The target is the proteinase inhibitor I42 chagasin domain-containing protein from Mycobacteriaceae.

Target sequence: MNRRMLIAVIATALVLPGCSHTGPPPRQTVTVAVSYDDLLTHKTVTRQASLRVGDALTVSLGANPSTGYQWDSQAQISNGAVLTQTGHRTVAPDDGRPGASGSQEWTFEAMAPGTAAITTSYGQPWPGGQKQAWTFTAQVTVG

Starting nanobody, numbered sequentially along the chain: EVQLVESGGGVVQPGGSLRLSCVASRINLRYYIMAWYRQTPGNQRDWLATITAAGTTYYADSVKGRFTVSRDNAKNTVYLQMNSLRPEDTALYYCRDYGYQYWGQGTLVTVSS

Predicted structure:
Amino acid sequence: MNRRMLIAVIATALVLPGCSHTGPPPRQTVTVAVSYDDLLTHKTVTRQASLRVGDALTVSLGANPSTGYQWDSQAQISNGAVLTQTGHRTVAPDDGRPGASGSQEWTFEAMAPGTAAITTSYGQPWPGGQKQAWTFTAQVTVG
Amino acid sequence: EVQLVESGGGVVQPGGSLRLSCVASRINLRYYIMAWYRQTPGNQRDWLATITAAGTTYYADSVKGRFTVSRDNAKNTVYLQMNSLRPEDTALYYCRDYGYQYWGQGTLVTVSS
């Protein structure tokens, strides 16, 4: 059963009352997250994100290396002039139980106005392992 | 910083055995997929074996039946048992952590008559 899940992420800048605004707005970090349980149900997931130049984007995807699977750590970006990956890390499960799921996190920076797609795949990372069992896409607009 | 340290390499005759160890610090290996690779001069690193966080193992055809990967989570260590060694197994052996994408410094295995 295919269900599309759309998550809107809203970032809010704080402006103090009674002061003239004389500088640029604060840089914002937008977060897109998909839980491991959602990925078990929806093997192909697409999300949307809106950024301004200079903003960061964090993508967090559920993962369980007990199964031998993980997301590709280097995401594919359709337009590197608009958006660039700045990091990746694996986050261990909170409770430490054997077989518990954790997550993987990627960070990106918005470099220029435009659109870019981020794509990564979930598979067995060694040569000859099963590839692309799950896919994730984020469609990013930078204003 | 995460560190992976291989040990147990040495010189052995053809048909002999060695056990390599890969000890990790500042990372709990029980959560991560681990692998062994080897490299000869001028070549890319060749994948040999993988062990999942749950202990399931996978092997390259070239070593299947001769090499066994295992883990001891209490010691934060991954092992490679190498049996029936051949001169072509001479290489620098590395362990790899797929969670943080770290490599060890390598341990040298020489199989010579």

All structures and binding effects here are computed estimates that only experiments could confirm.

The first mutant carried p.Tyr58Phe in CDR2, where the tyrosine lay against target Trp126. Predicted binding was essentially unchanged, and the parent was kept. Phe58 made the same contact, suggesting that the ring did the packing and the hydroxyl added little.

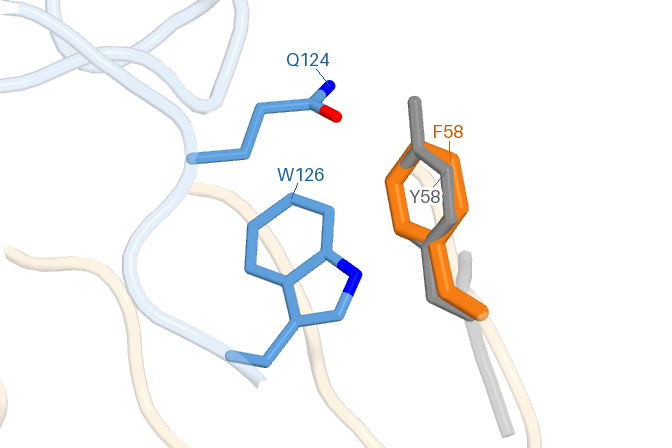
p.Tyr58Phe beside target Gln124 and Trp126, with the old side chain gray, the new one orange and target residues blue. Throughout, dashed lines are the polar contacts of just the one model drawn; the text follows the consensus of the predictions, so the two can differ.

Next came p.Ile33Val in CDR1 with p.Thr56Arg in CDR2. Ile33 had touched target Pro65, Gly68, Pro125 and Trp126, while Thr56 had no lasting contact. The pair was predicted to destabilize the complex severely and was dropped. Val33 kept Gly68 and Trp126 but reached neither proline, and Arg56 found no partner. The shorter valine probably underfilled a nonpolar patch, though the arginine may also have contributed.

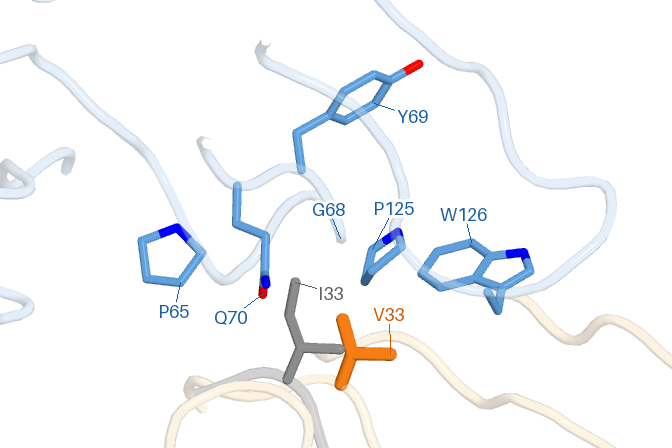
p.Ile33Val among target Pro65, Gly68, Tyr69, Gln70, Pro125 and Trp126.

Another mutant combined p.Tyr32Met in CDR1 with p.Gly99Tyr in CDR3. Both original residues met target Thr90, the tyrosine by packing and the glycine through a backbone hydrogen bond. This was expected to be a weaker binder and was set aside. Met32 made no stable contact, Tyr99 rested on Thr90 without the hydrogen bond, and binder Ile33 lost target Pro65. The new ring apparently did not repay these losses, but neither substitution was isolated.

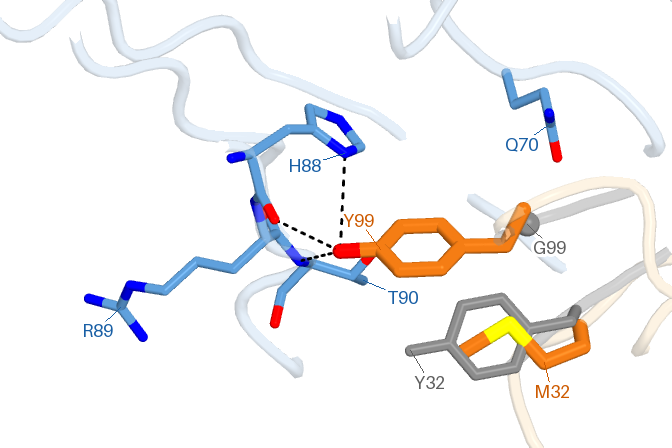
p.Gly99Tyr and p.Tyr32Met near target Gln70, His88, Arg89 and Thr90, with the old binder laid onto the new pose.

In CDR3, p.Tyr98Trp replaced a residue that packed against target Pro125 and Trp126 and hydrogen-bonded through its backbone to target Gln70. The substitution was predicted to weaken binding, so Tyr98 stayed. Trp98 retained all of these contacts, which leaves the result unexplained.

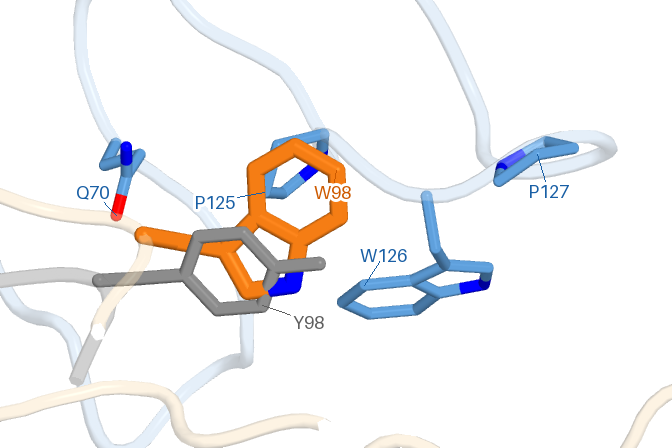
p.Tyr98Trp beside target Gln70, Pro125, Trp126 and Pro127.

The CDR2 substitutions p.Thr50Asn and p.Thr52Arg altered threonines that sat against target Trp126 and Gly68, respectively. A far weaker binder was predicted, and both were discarded. The mutant could not be placed reliably on the target, so its contacts are unknown. Asparagine may have been too polar for the tryptophan surface, or arginine too long for a spot close to the target backbone.

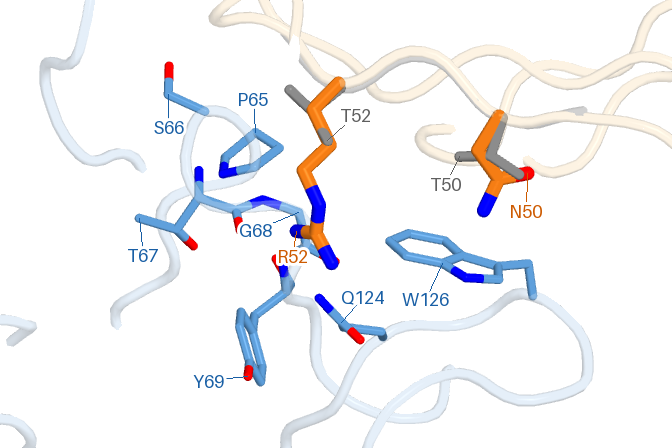
p.Thr52Arg and p.Thr50Asn near target Pro65 to Tyr69, Gln124 and Trp126, with the mutant laid onto the parent's pose.

With p.Ala54Gly, CDR2 lost a methyl group from a residue that had leaned on target Ser66. This was predicted to stabilize the complex, and the mutant became the parent. Gly54 only grazed target Pro65 and Ser66, and binder Ala53 also stopped packing against Ser66. Extra packing therefore did not explain the gain. Glycine's backbone freedom may have let the loop settle more comfortably against the short target helix there.

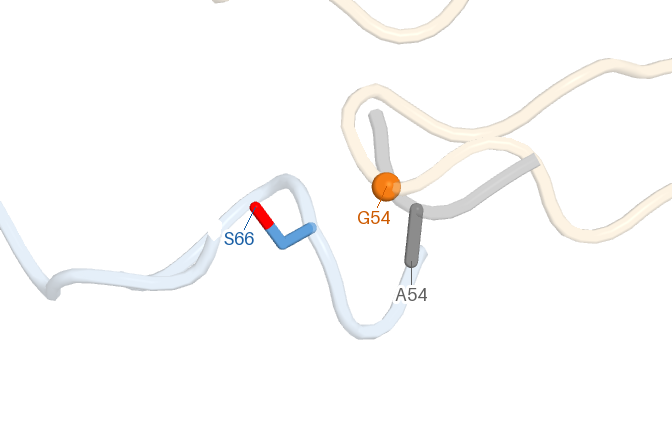
p.Ala54Gly next to target Ser66.

On this parent, p.Tyr32Phe and p.Tyr58Phe removed the hydroxyls from rings touching target Thr90 and Trp126, respectively. The pair was predicted to strengthen binding, and both were carried forward. Each phenylalanine kept its partner, and binder Thr52 gained contact with target Thr67. The earlier neutral result for p.Tyr58Phe points tentatively to position 32, but that test used a different parent and p.Tyr32Phe was never tried alone.

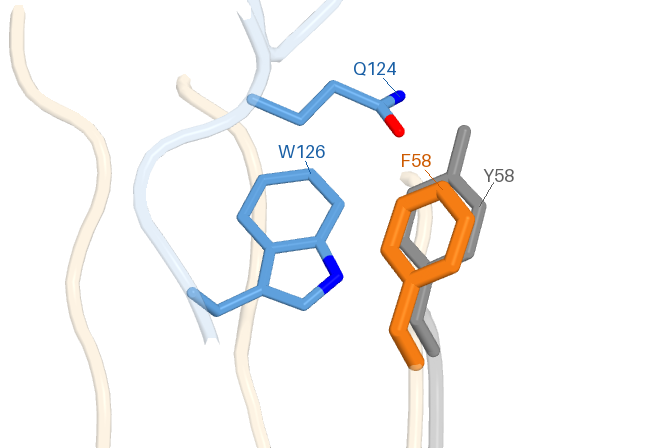
p.Tyr58Phe beside target Gln124 and Trp126.

The next mutant paired p.Tyr31Glu in CDR1 with p.Gly99Leu in CDR3. Tyr31 had rested on target Ala92 and Pro93, and Gly99 by then only brushed target Gln70, His88 and Thr90. Expected to be a stronger binder, this mutant took over as parent. Glu31 hydrogen-bonded to Thr90 and still touched Ala92. Leu99 packed against Gln70, His88 and target Ser73, with a backbone hydrogen bond to Ser73. Its unchanged neighbor Tyr100 now lay against Ser73 and His88 and hydrogen-bonded to the histidine.

These gains seemingly outweighed the loss of packing between binder Phe32 and target Thr90, and of hydrogen bonds from binder Arg30 to target Gly96 and binder Gly54 to target Ser66. The branched leucine may have seated CDR3 in a way that tyrosine at 99 had not, although the credit could not be divided between it and Glu31.

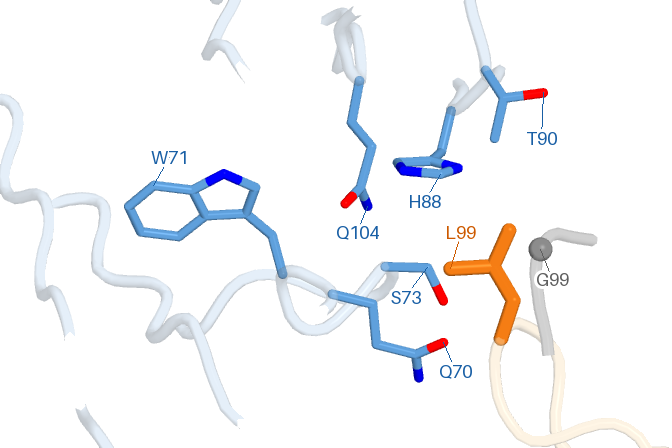
p.Gly99Leu among target Gln70, Trp71, Ser73, His88, Thr90 and Gln104.

Two CDR3 tyrosines were then changed by p.Tyr98Phe and p.Tyr100Arg. Tyr98 had engaged target Gln70, Pro125 and Trp126, and Tyr100 target Ser73 and His88. The combination was predicted to destabilize the complex and was not kept. Phe98 preserved the packing but lost the backbone hydrogen bond to Gln70, Arg100 made no persistent contact, and binder Glu31 lost its bond to target Thr90. Since neither of those bonds involved a replaced side chain, the binder had probably shifted.

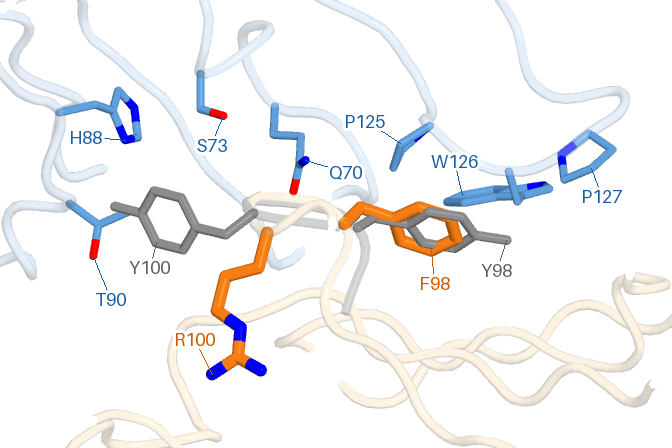
p.Tyr98Phe and p.Tyr100Arg near target Gln70, Ser73, His88, Thr90, Pro125, Trp126 and Pro127.

The single substitution p.Thr50Leu enlarged a CDR2 residue lying against target Trp126. It was predicted to weaken binding sharply, and Thr50 remained. Leu50 still touched the tryptophan, but binder Ile33 lost both Trp126 and target Tyr69, and binder Thr52 lost target Thr67. The longer side chain likely wedged its neighbors away. Together with the asparagine mutant, this suggested a space closely matched to threonine's size and shape.

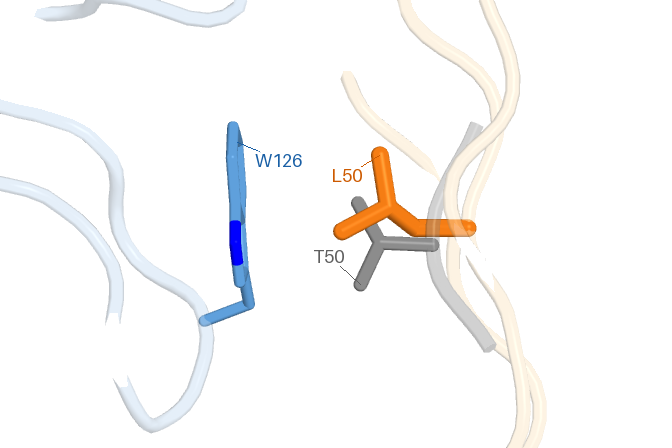
p.Thr50Leu against target Trp126.

One mutant joined the reversion p.Phe58Tyr to p.Tyr100Asn. Phe58 had packed against target Trp126, and Tyr100 had held target Ser73 and His88. Binding was predicted to weaken, leaving the parent in place. Tyr58 kept Trp126, but Asn100 had no regular partner. Binder Leu99 traded Ser73 for target Thr90, while binder Glu31 lost its bond to Thr90 and binder Thr52 left target Thr67. The missing ring at 100 was the likelier cause, since the exchange at 58 had once been neutral.

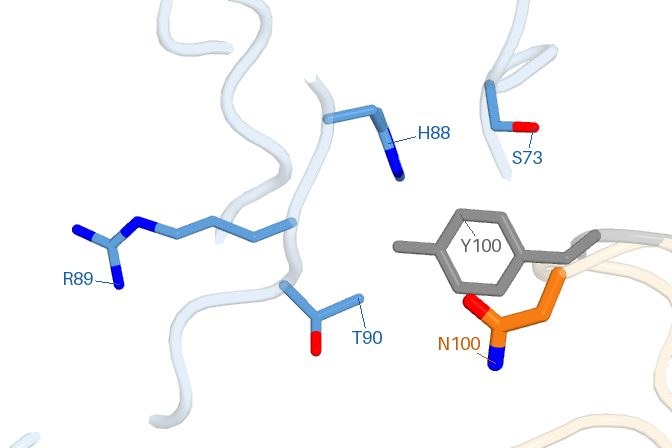
p.Tyr100Asn near target Ser73, His88, Arg89 and Thr90.

The same reversion, p.Phe58Tyr, was then combined with p.Tyr100Glu, again changing the residues that met target Trp126 and target Ser73 and His88. This too was expected to be a weaker binder and was rejected. Tyr58 stayed on Trp126, Glu100 made only glancing contact with His88, and Glu31, Thr52 and Leu99 of the binder changed partners as before. A carboxylate can accept a hydrogen bond from histidine, but here it apparently could not replace a broad aromatic face.

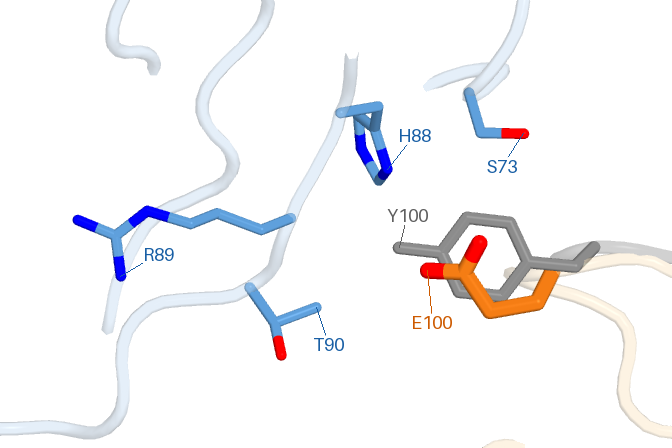
p.Tyr100Glu near target Ser73, His88, Arg89 and Thr90.

In another pairing, p.Gly54Ala accompanied p.Tyr100Asn. Gly54 had skimmed target Pro65 and Ser66, while Tyr100 had lain against target Ser73 and His88. A large destabilization of the complex was predicted, and the parent stood. Ala54 packed against Ser66 again, and Asn100 made no lasting contact. Binder Thr52 lost target Thr67, binder Tyr98 lost its bond to target Gln70, and binder Leu99 no longer packed against Ser73. The drop exceeded that of the other Asn100 mutant, consistent with alanine at 54 carrying its own cost.

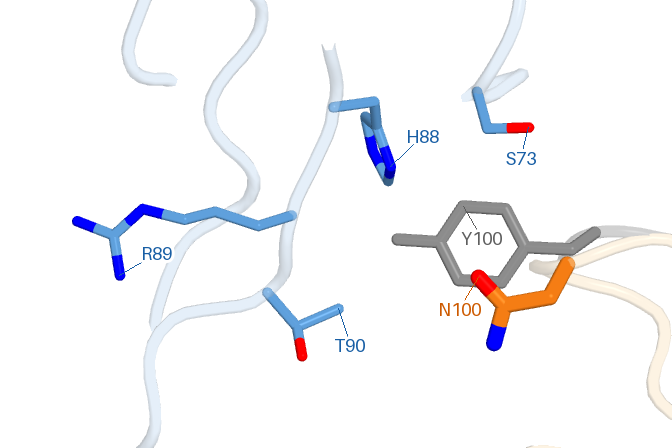
p.Tyr100Asn close to target Ser73, His88, Arg89 and Thr90.

Within CDR2, p.Gly54Ser and p.Phe58Leu changed the glycine that grazed target Pro65 and Ser66 and the ring on target Trp126. The mutant was predicted to bind more weakly and was not adopted. Ser54 packed against Ser66 and hydrogen-bonded to its backbone, and Leu58 still touched Trp126. Binder Thr52 gained Trp126 but lost its own bond to Ser66 and its contact with target Thr67, and binder Ile33 lost target Tyr69. Binder Tyr100 added a bond to the backbone of target His88. A side chain at 54 may have displaced the loop, or leucine may have covered the tryptophan less well than a ring.

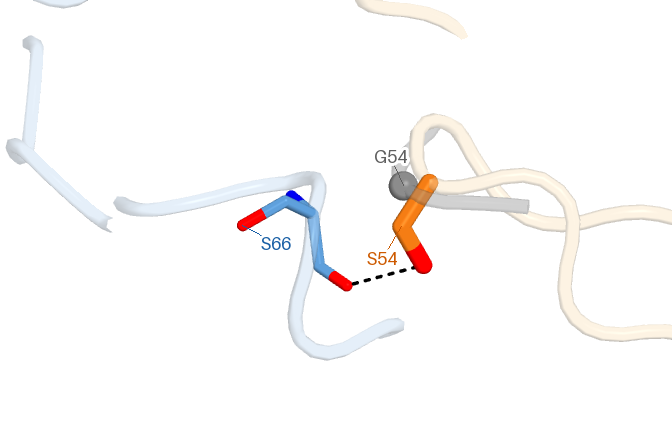
p.Gly54Ser next to target Ser66.

The adjacent substitutions p.Thr52Tyr and p.Ala53Leu also fell in CDR2. Thr52 had hydrogen-bonded to the backbone of target Ser66 and packed against target Thr67 and Gly68. Ala53 had touched target Pro65 and shared a hydrogen bond with it, backbone to backbone. The pair was predicted to weaken binding drastically and was discarded. As with the Arg52 mutant, no trustworthy pose emerged. This close approach to the target backbone probably left no room for bulk, though either substitution could have been responsible.

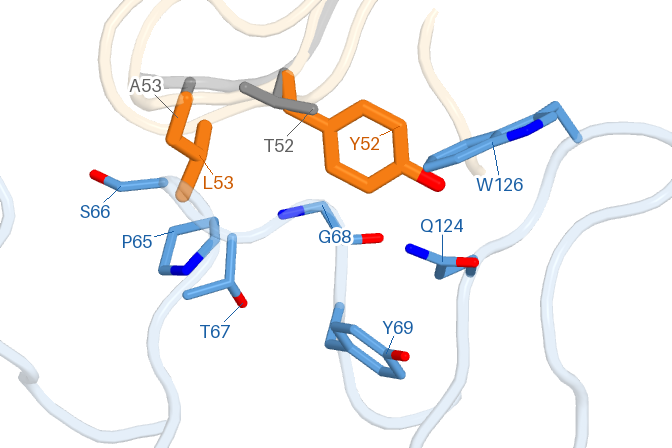
p.Thr52Tyr and p.Ala53Leu near target Pro65 to Tyr69, Gln124 and Trp126, with the mutant laid onto the parent's pose.

The best design overall carried p.Tyr31Glu, p.Tyr32Phe, p.Ala54Gly, p.Tyr58Phe and p.Gly99Leu. It was expected to be a far stronger binder than the starting nanobody, and its interface was modelled with confidence.

Final sequence: EVQLVESGGGVVQPGGSLRLSCVASRINLREFIMAWYRQTPGNQRDWLATITAGGTTFYADSVKGRFTVSRDNAKNTVYLQMNSLRPEDTALYYCRDYLYQYWGQGTLVTVSS

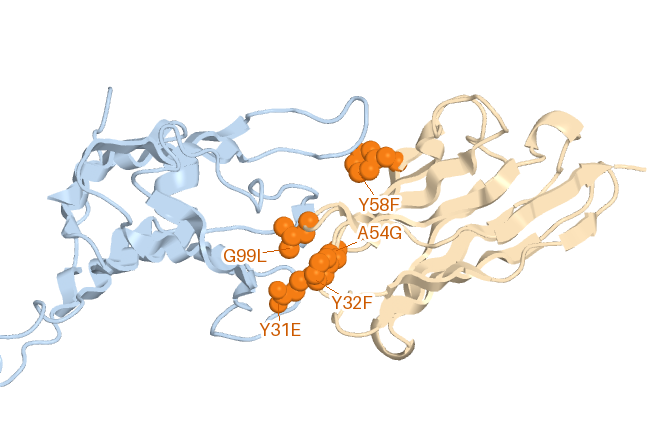
The whole final complex, with the target pale blue, the binder pale orange and the side chains that differ from the start as orange spheres.

The predictions favored a binder that surrounds target Trp126 and its flanking prolines with closely fitted side chains: Ile33, framework Trp47, a compact Thr50, an aromatic ring at 58 and Tyr98. Against target Pro65 to Gly68, they favored small residues, with Thr52 and Ala53 bonding to the backbone and glycine at 54. Around target Gln70, Ser73 and His88, they favored Leu99 beside Tyr100, which offered both a ring and a hydrogen bond. Glu31 supplied a polar partner for target Thr90, and phenylalanine was retained at 32 despite losing its contact.

The clearest substitutions to avoid, each predicted to weaken binding on its own, were leucine at 50 and tryptophan at 98, while alanine at 54 fared worse than glycine. Evidence from paired substitutions also argued against shortening Ile33, adding bulk at 52 or 53, and replacing Tyr100 with a charged or small polar residue.